# A nanobody against a YkgJ family cysteine cluster protein

Let's begin with the surface our binder covers. Its middle is largely hydrophobic, built from strands and neighbouring helices, with acidic and basic side chains around the rim. It belongs to our target, a YkgJ family cysteine cluster protein from Candidatus Methanosuratincola.

Here is the target, possibly one domain of the full protein: MAELKFLTHSTKFKCMRCTRCCSLDVMLSSMEIRRLGASADRGWRTTKKSFRGGRLVCSLLDGDACTIYKERPMLCRVFPFIAIPESEFLETGFQVDPEAIRVSAPDNETYVIIYDTECPGIGEGDPPDPKELLDLTIRHLREMSETEPAGK

And here is the starting binder, a 126-residue nanobody: QVQLVESGGGSVQAGGSLRLSCAASGNTLSRLNTGWFRQAPGKEREGVAALTPLGRWRYYADSVKGRFTVSLDNAKNTVYLQMNSLKPEDTALYYCAARENLLPFFSSPEDEYDYWGQGTQVTVSA

This is the structural model for those sequences.
């Protein structure tokens, strides 16, 4: 079982342009599906893959550059991080790192941020902005909520 | 060692509803990401829905969006797939699957799921 790691004040990150995460099936909101068009896999609602340089990677990747970098899906923009309400951990029984950064949101929730330890950008560069990561996460959740099935 | 048991399948006419259940033992589903898959005769198995308990994120294949709803009942340690407005093309063997990787970024390919049920048949007649 992979261990959950939390963003702390000692955490550093810089995208190394390694394109490892471009092989992942990134979940898309309905708005992102429409915007990406043929570059989305509508069957599973993820980024579409193509074979390049011996790898199956996101079809929007050209070399080591995403052709829509500034317009990436929100989960691509927040990767390797994601913000989770701290209260959700109490329900799961996972313990929150005492040193984890807590970020307050306008909805009166306190969030912590977890990350993928296998991303090679972890440990590089500078501490990421926790508020920016939270804002992206909240926007994604809002857009997913707008696309929830009938009978919510 | 997690065990998953699906139930709730059956035959229904087009436009009808069914609720599939996936009861888990060996671990709490609140600590697992779960997904529903289906396989129709002569077709590849495909993802239908996924639930990530951290953040309570829910994802749906485009073909079922607006008709199917996934949910978790922690008290019963059971994941449900509520299927409304069923169509003949929804006829398939439905599988519940779970994985221990909790990052919510991914609809996971089926090879990333650690535990699988035996499946429950859904048949939708015209």
């Amino acid at each position: 079982m992979a261990e959950l790691k939390f963003l702390t004040h000692s955490t550093k990150f810089k995208c190394m342009r390694c394109t490892r995460c471009c092989s992942l099936d990134v979940m898309l909101s309905s708005m992102e599906i429409r915007r990406l068009g043929a570059s989305a896999d509508r069957g599973w609602r993820t980024t579409k893959k193509s074979f390049r340089g011996g790898r199956l990677v996101c079809s929007l990747l050209d070399g080591d550059a995403c052709t829509i970098y500034k317009e990436r899906p929100m989960l691509c923009r927040v990767f390797p991080f994601i913000a989770i309400p701290e209260s959700e951990f109490l329900e799961t029984g996972f313990q929150v790192d005492p040193e984890a950064i807590r970020v307050s949101a306008p909805d009166n929730e306190t969030y912590v941020i977890i990350y993928d330890t296998e991303c090679p950008g972890i440990g590089e560069g500078d501490p990421p902005d926790p508020k920016e990561l939270l804002d992206l996460t909240i926007r994604h959740l809002r857009e997913m909520s707008e696309t929830e099935p009938a009978g919510k | 060692q997690v065990q998953l048991v699906e139930s709730g399948g059956g035959s229904v006419q087009a436009g009808g509803s069914l609720r599939l259940s996936c009861a888990a033992s060996g671990n709490t589903l609140s600590r697992l990401n779960t997904g529903w898959f289906r396989q129709a005769p002569g077709k590849e198995r495909e993802g239908v829905a996924a639930l990530t308990p951290l953040g309570r994120w829910r994802y749906y294949a485009d073909s079922v969006k607006g008709r199917f709803t996934v949910s978790l009942d922690n008290a019963k340690n059971t994941v449900y797939l509520q299927m409304n407005s069923l169509k003949p093309e929804d006829t398939a063997l439905y599988y519940c699957a779970a994985r221990e990787n909790l990052l919510p970024f991914f609809s996971s390919p089926e090879d990333e799921y650690d535990y699988w049920g035996q499946g429950t048949q859904v048949t939708v007649s015209a």

Numbering runs sequentially along each chain, without an antibody scheme. Every structure and outcome you will meet is computed, and none is measured. Each mutant is built on and compared with the parent sequence, meaning the best design so far.

## Across the three binding loops

With p.Arg56Lys/p.Glu100Pro/p.Phe105Leu, the binder is predicted to bind about as readily as before. In CDR3, Phe105 lies against target Leu75 and the hydrophobic run from Val78 to Ile82, whereas leucine only grazes target Asp25. Lys56 keeps the salt bridge to target Glu91 but loses the one to Glu88, and Pro100 leaves target Met1. New packing elsewhere, including binder Leu103 on target Phe79, may compensate. The parent sequence stays.

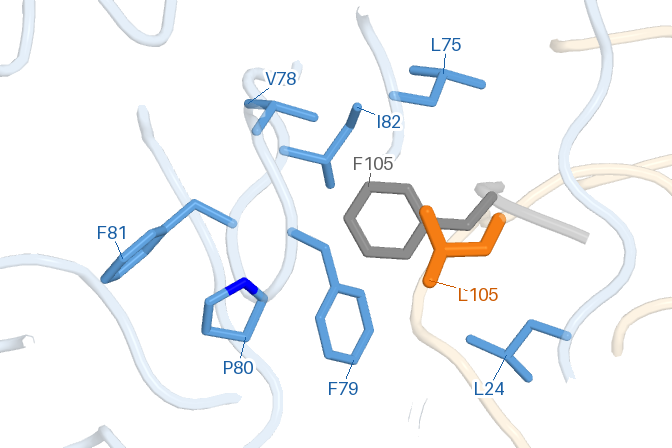
Here is p.Phe105Leu, old side chain gray and new orange, with target residues including Leu75, Phe79 and Ile82 in blue. Dashes in these pictures mark polar contacts in a single prediction; the text follows the consensus of the predictions, so the two can differ.

Compared with the parent sequence, p.Ser30Arg/p.Arg56Tyr produces looser predicted binding. Ser30, in CDR1, originally touches target Thr92, while Arg56, in CDR2, pairs with target Glu88 and Glu91. Removing a positive charge beside two acids could be the cost, but the mutant cannot be placed reliably, so its contacts are unknown.

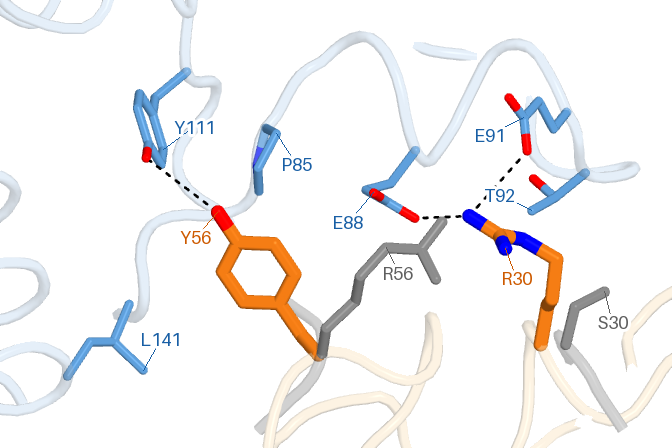
The swaps p.Ser30Arg/p.Arg56Tyr appear with target Glu88, Glu91 and Thr92.

Benchmarked against the parent sequence, p.Leu54Asn/p.Glu100Phe ranks lower for predicted binding. Binder Leu54 rests on target Ile84 and Phe89, and binder Glu100 on target Met1. Polar asparagine may suit that greasy patch poorly, though without a trustworthy structure we cannot separate the swaps.

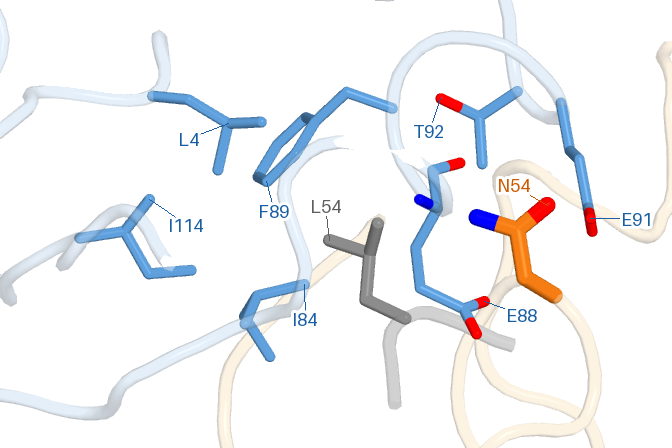
Laid onto the parent's pose, p.Leu54Asn is shown near target Ile84, Glu88 and Phe89.

Next, p.Trp57Ile/p.Phe106Tyr is weighed against the parent sequence, and its modelled binding is judged worse. Binder Trp57 spans target Leu75, Ile82, Thr137, His140 and Leu141, while binder Phe106 meets target Leu24 and Phe79. The new arrangement is uncertain, but isoleucine probably cannot cover what the broad indole ring does.

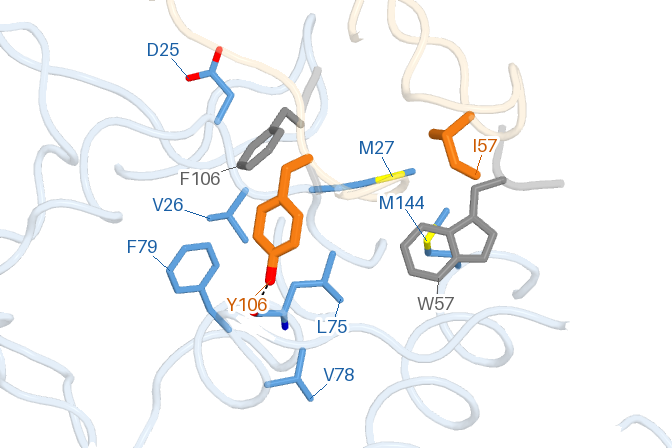
This view shows p.Trp57Ile/p.Phe106Tyr with target Asp25, Met27, Leu75 and Phe79.

As far as predicted binding goes, p.Trp57Leu/p.Phe105Met is detrimental. Both original rings touch target Leu75 and Ile82, and both give way to nonaromatic side chains. No dependable pose emerges, so we can only infer that hydrophobicity without the shape is insufficient. The starting design remains our parent sequence.

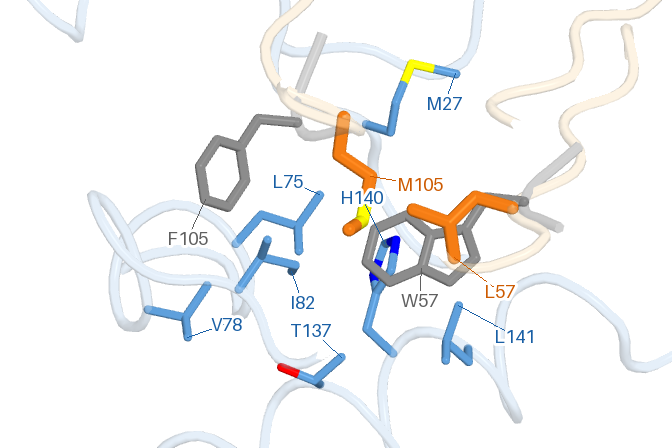
Target Leu75, Ile82, His140 and Leu141 accompany p.Trp57Leu/p.Phe105Met.

## The hydrophobic centre and its flanks

When you put p.Ser30Arg/p.Leu102Ile/p.Phe105Trp into the binder, predicted affinity rises. Trp105 retains phenylalanine's contacts with target Phe79, Pro80 and Phe81, reaches Leu24, and hydrogen-bonds to the backbone of Leu75. An indole offers both a wide face and an NH donor, which plausibly suits this site. Meanwhile, binder residue 30 moves from target Thr92 to Glu91, and binder residue 102 from target Phe94 to Leu4. No swap can claim sole credit, and all three enter the parent sequence.

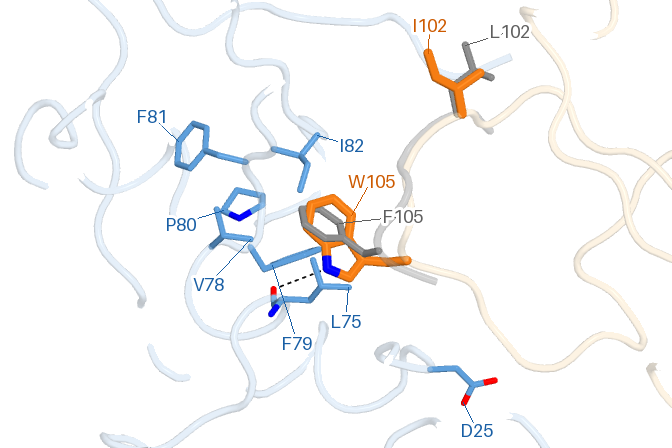
The swaps p.Leu102Ile/p.Phe105Trp are drawn with target Leu75, Phe79, Pro80 and Phe81.

Carrying p.Trp105Lys/p.Phe106Tyr, the binder is expected to bind far less readily. In the parent, Trp105 occupies the hydrophobic centre, while Phe106 touches target Met27 and bonds backbone to backbone with target Asp25. The mutant has no reliable placement. Trading a large ring for a charge in nonpolar surroundings is a likely penalty, though the tyrosine may contribute.

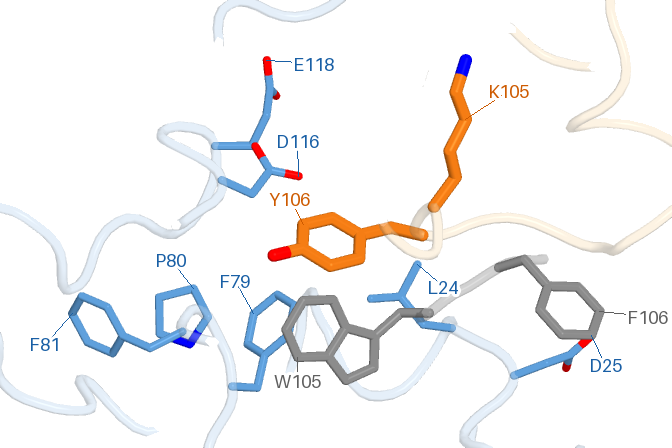
Overlaid on the parent's pose, p.Trp105Lys/p.Phe106Tyr appears with target Leu24, Asp25, Phe79 and Asp116.

Relative to the parent sequence, p.Arg30Val/p.Tyr59Arg/p.Ile102Val gives looser computed binding. Arg59 keeps tyrosine's contact with target Trp44, bonds to its backbone, and adds a salt bridge to target Asp25. But Val30 exchanges target Glu91 for Thr92, and the shorter Val102 scarcely reaches target Leu4. The whole binder shifts, losing hydrogen bonds to target Thr92 and His140. Those losses may outweigh the attractive new charge pair.

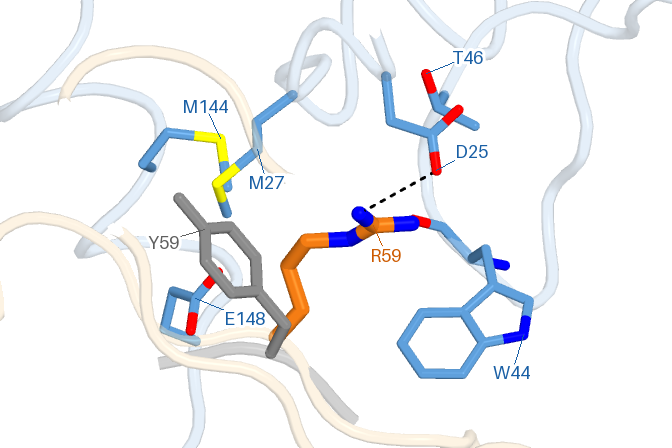
Here p.Tyr59Arg is shown with target Asp25, Met27 and Trp44.

## CDR3 between the target's Asp25 and Phe79

Set against the parent sequence, p.Phe106Tyr/p.Ser107Asp ranks lower for modelled binding. Residue 106 keeps its backbone bond to target Asp25, and Asp107, like serine, only brushes target Ser23, Leu24 and Asp25. The contacts don't explain the drop, although repulsion between the two aspartates is possible.

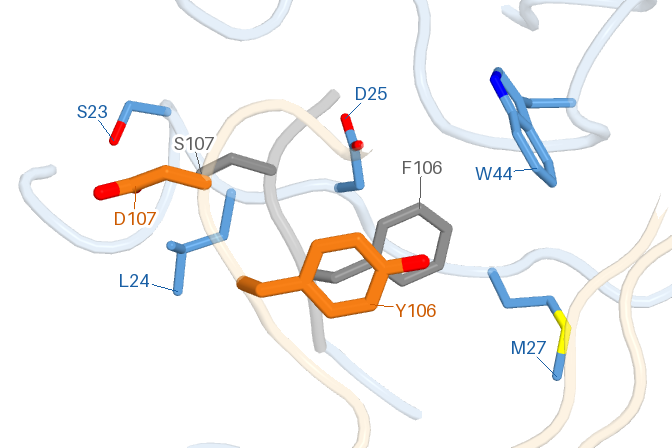
The swaps p.Phe106Tyr/p.Ser107Asp sit beside target Ser23, Leu24 and Asp25.

We assess p.Glu100Lys/p.Trp105Phe against the parent sequence, and its predicted binding comes out worse. Residue 100 hardly meets target Met1 with either charge. Phe105 settles against target Met27, Leu75, Ile82 and Leu141, giving up tryptophan's seat on Phe79 through Phe81 and its bond to Leu75. Binder Trp57 also loses target Ile82 and His140. That points toward position 105 without isolating it.

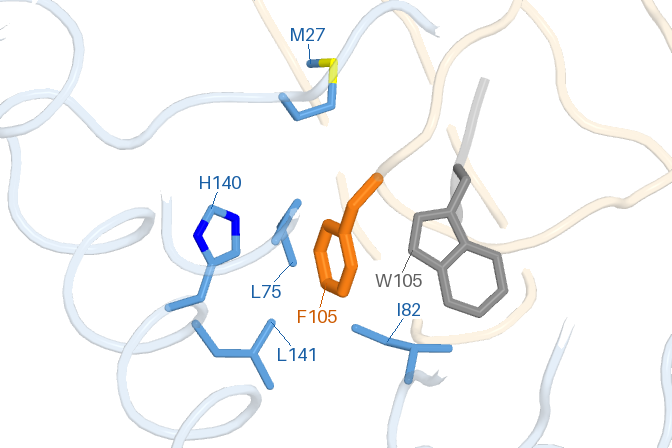
With the old binder laid onto the new pose, p.Trp105Phe appears among target Met27, Leu75, Ile82 and Leu141.

For predicted binding, p.Ser108Gly is beneficial. Serine makes only glancing contact with target Asp25, whereas glycine hydrogen-bonds to it through the binder's backbone. Glycine's flexibility may let the loop turn toward that acid. Elsewhere, binder Ile102 gains target Ile114, and binder Tyr59 moves from target Trp44 to Met144. This lone swap earns the credit and joins the parent sequence.

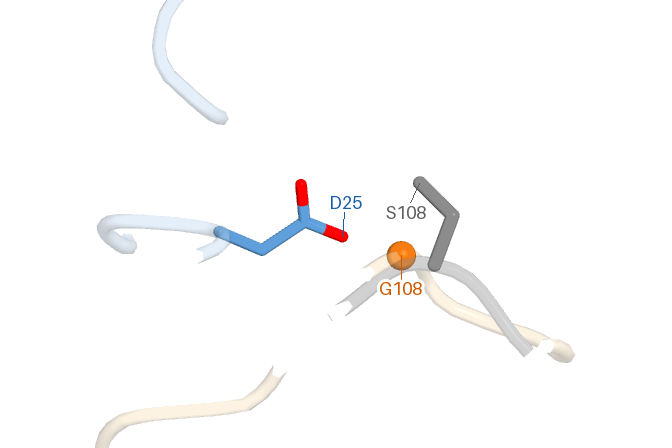
The swap p.Ser108Gly is shown beside target Asp25.

When you introduce p.Trp105Leu, computed affinity falls. Of tryptophan's target partners, leucine retains only Phe79, and its side chain cannot donate the hydrogen bond to Leu75. Binder Trp57 also loses its bond to target His140. Leucine is tolerated in our first mutant, but there it replaces phenylalanine alongside other swaps. Here the preference for tryptophan is isolated.

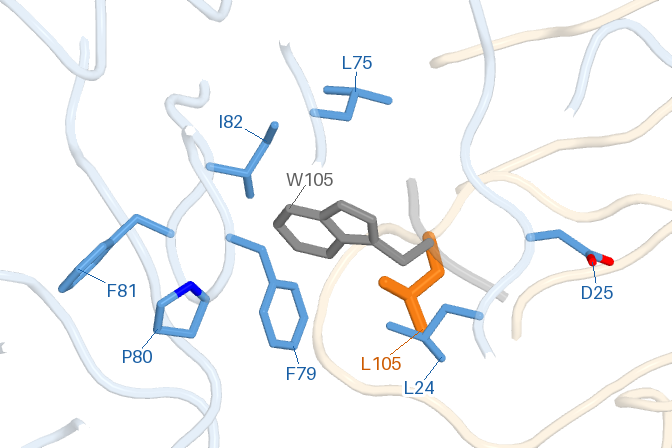
Target Leu24, Leu75, Phe79, Pro80 and Phe81 frame p.Trp105Leu.

Given p.Ser107His/p.Pro109Phe, the binder is predicted to engage less readily. Both original residues only skim the target. His107 now lies against target Ser23 and Leu24, bonding to the Ser23 backbone, and Phe109 leans on target Trp44. However, the binder's framework residue Asp62 loses its backbone bond to target Gly43 and its packing against Arg45. Extra bulk here may unsettle contacts farther away.

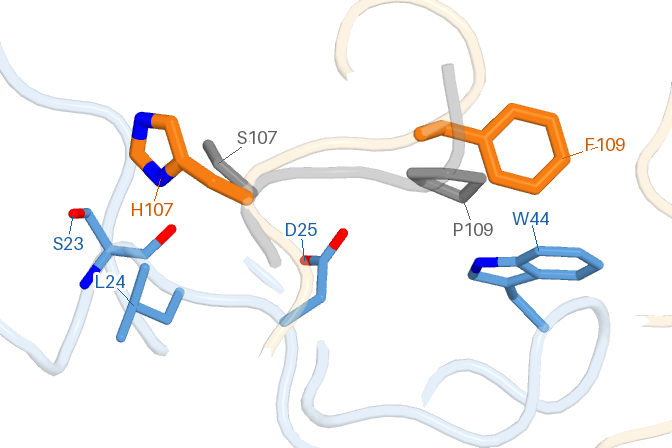
This view places p.Ser107His/p.Pro109Phe with target Ser23, Leu24, Asp25 and Trp44.

## The rim at the target's Glu88 and Asp116

Compared with the parent sequence, p.Leu54His/p.Phe106Tyr produces tighter predicted binding. Where Leu54 touches target Glu88 and Glu91, His54 contacts Ile84, Glu88 and Phe89 and bonds to the Glu88 backbone. Binder Gly55 gains a backbone bond to that glutamate too. Residue 106 leaves target Asp25 and Met27 to lie against Leu24 and hydrogen-bond with Arg20 and Asp116. Rings with polar groups seem to suit these mixed surfaces. Still, Tyr106 also appears in three losing mutants, and neither swap is tested alone. Both are carried forward.

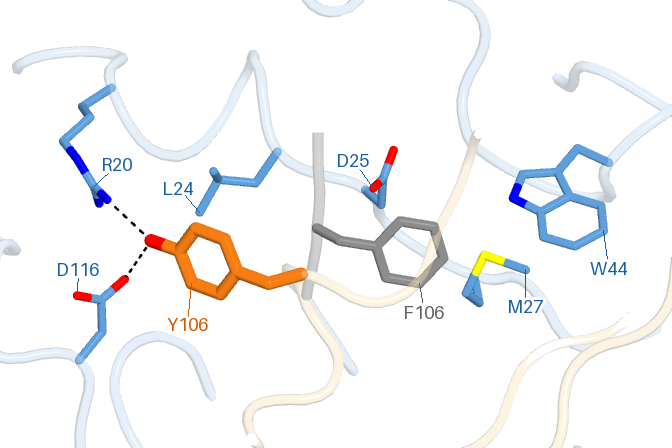
The swap p.Phe106Tyr is drawn with target Arg20, Leu24, Asp25 and Asp116.

Benchmarked against that parent sequence, p.Arg56Tyr/p.Glu112Tyr ranks lower for expected binding. Tyr56 trades arginine's salt bridge with target Glu88 for contact with target Leu141, and binder Gly55 loses its bond to the same glutamate. Binder residue 112 has no stable target partner in either form, so the loosened hold on Glu88 is the likelier cause. Neither swap is kept.

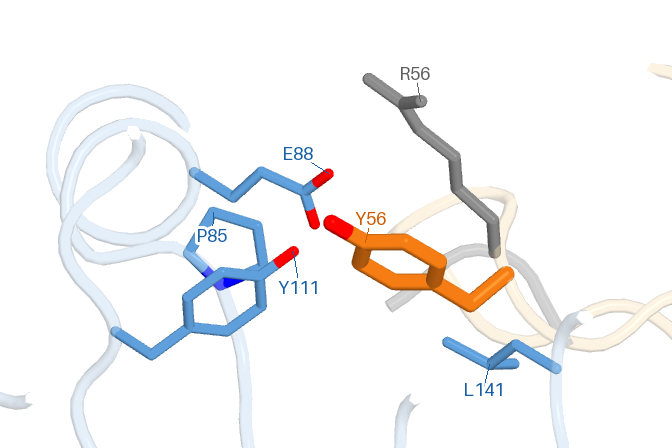
Here p.Arg56Tyr appears with target Pro85, Glu88, Tyr111 and Leu141.

## The whole interface

The best design carries p.Ser30Arg/p.Leu54His/p.Leu102Ile/p.Phe105Trp/p.Phe106Tyr/p.Ser108Gly. Its predicted binding is far better than the starting design's, and its interface is modelled with confidence.

Its sequence is: QVQLVESGGGSVQAGGSLRLSCAASGNTLRRLNTGWFRQAPGKEREGVAALTPHGRWRYYADSVKGRFTVSLDNAKNTVYLQMNSLKPEDTALYYCAARENILPWYSGPEDEYDYWGQGTQVTVSA

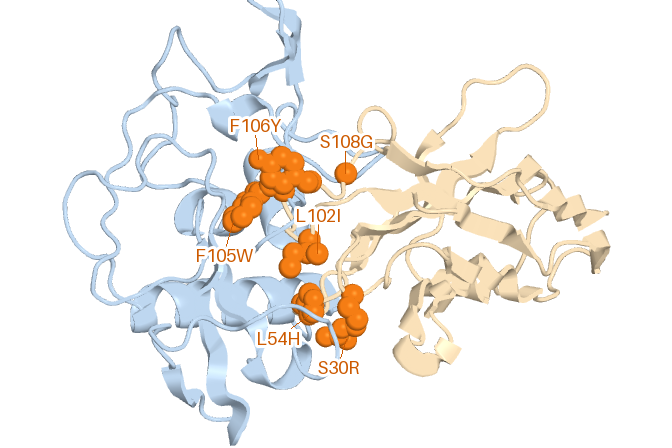
The final complex shows the target in pale blue and the binder in pale orange, with side chains that differ from the start as orange spheres.

So what does this target want? At the centre, the predictions favor tryptophan at binder position 105, covering target Phe79 through Phe81 and bonding to the Leu75 backbone. They also favor glycine at binder position 108, beside target Asp25. Single swaps support both choices.

The remaining preferences come from combined swaps and are less certain. The predictions favor keeping the binder's broad Trp57 against target Ile82 and the His140 helix, and its positive Arg56 beside target Glu88. They favor the polar rings of binder His54 and Tyr106 as a pair. Binder Arg30, Tyr59 and Ile102 accompany these, with their individual worth unresolved.

The changes to avoid, by these predictions, are smaller or charged replacements for binder Trp105, aliphatic side chains at 57, tyrosine at 56, an acid at 107, and added bulk at 107 and 109 together. Judge any new contact alongside what the rest of the interface gives up.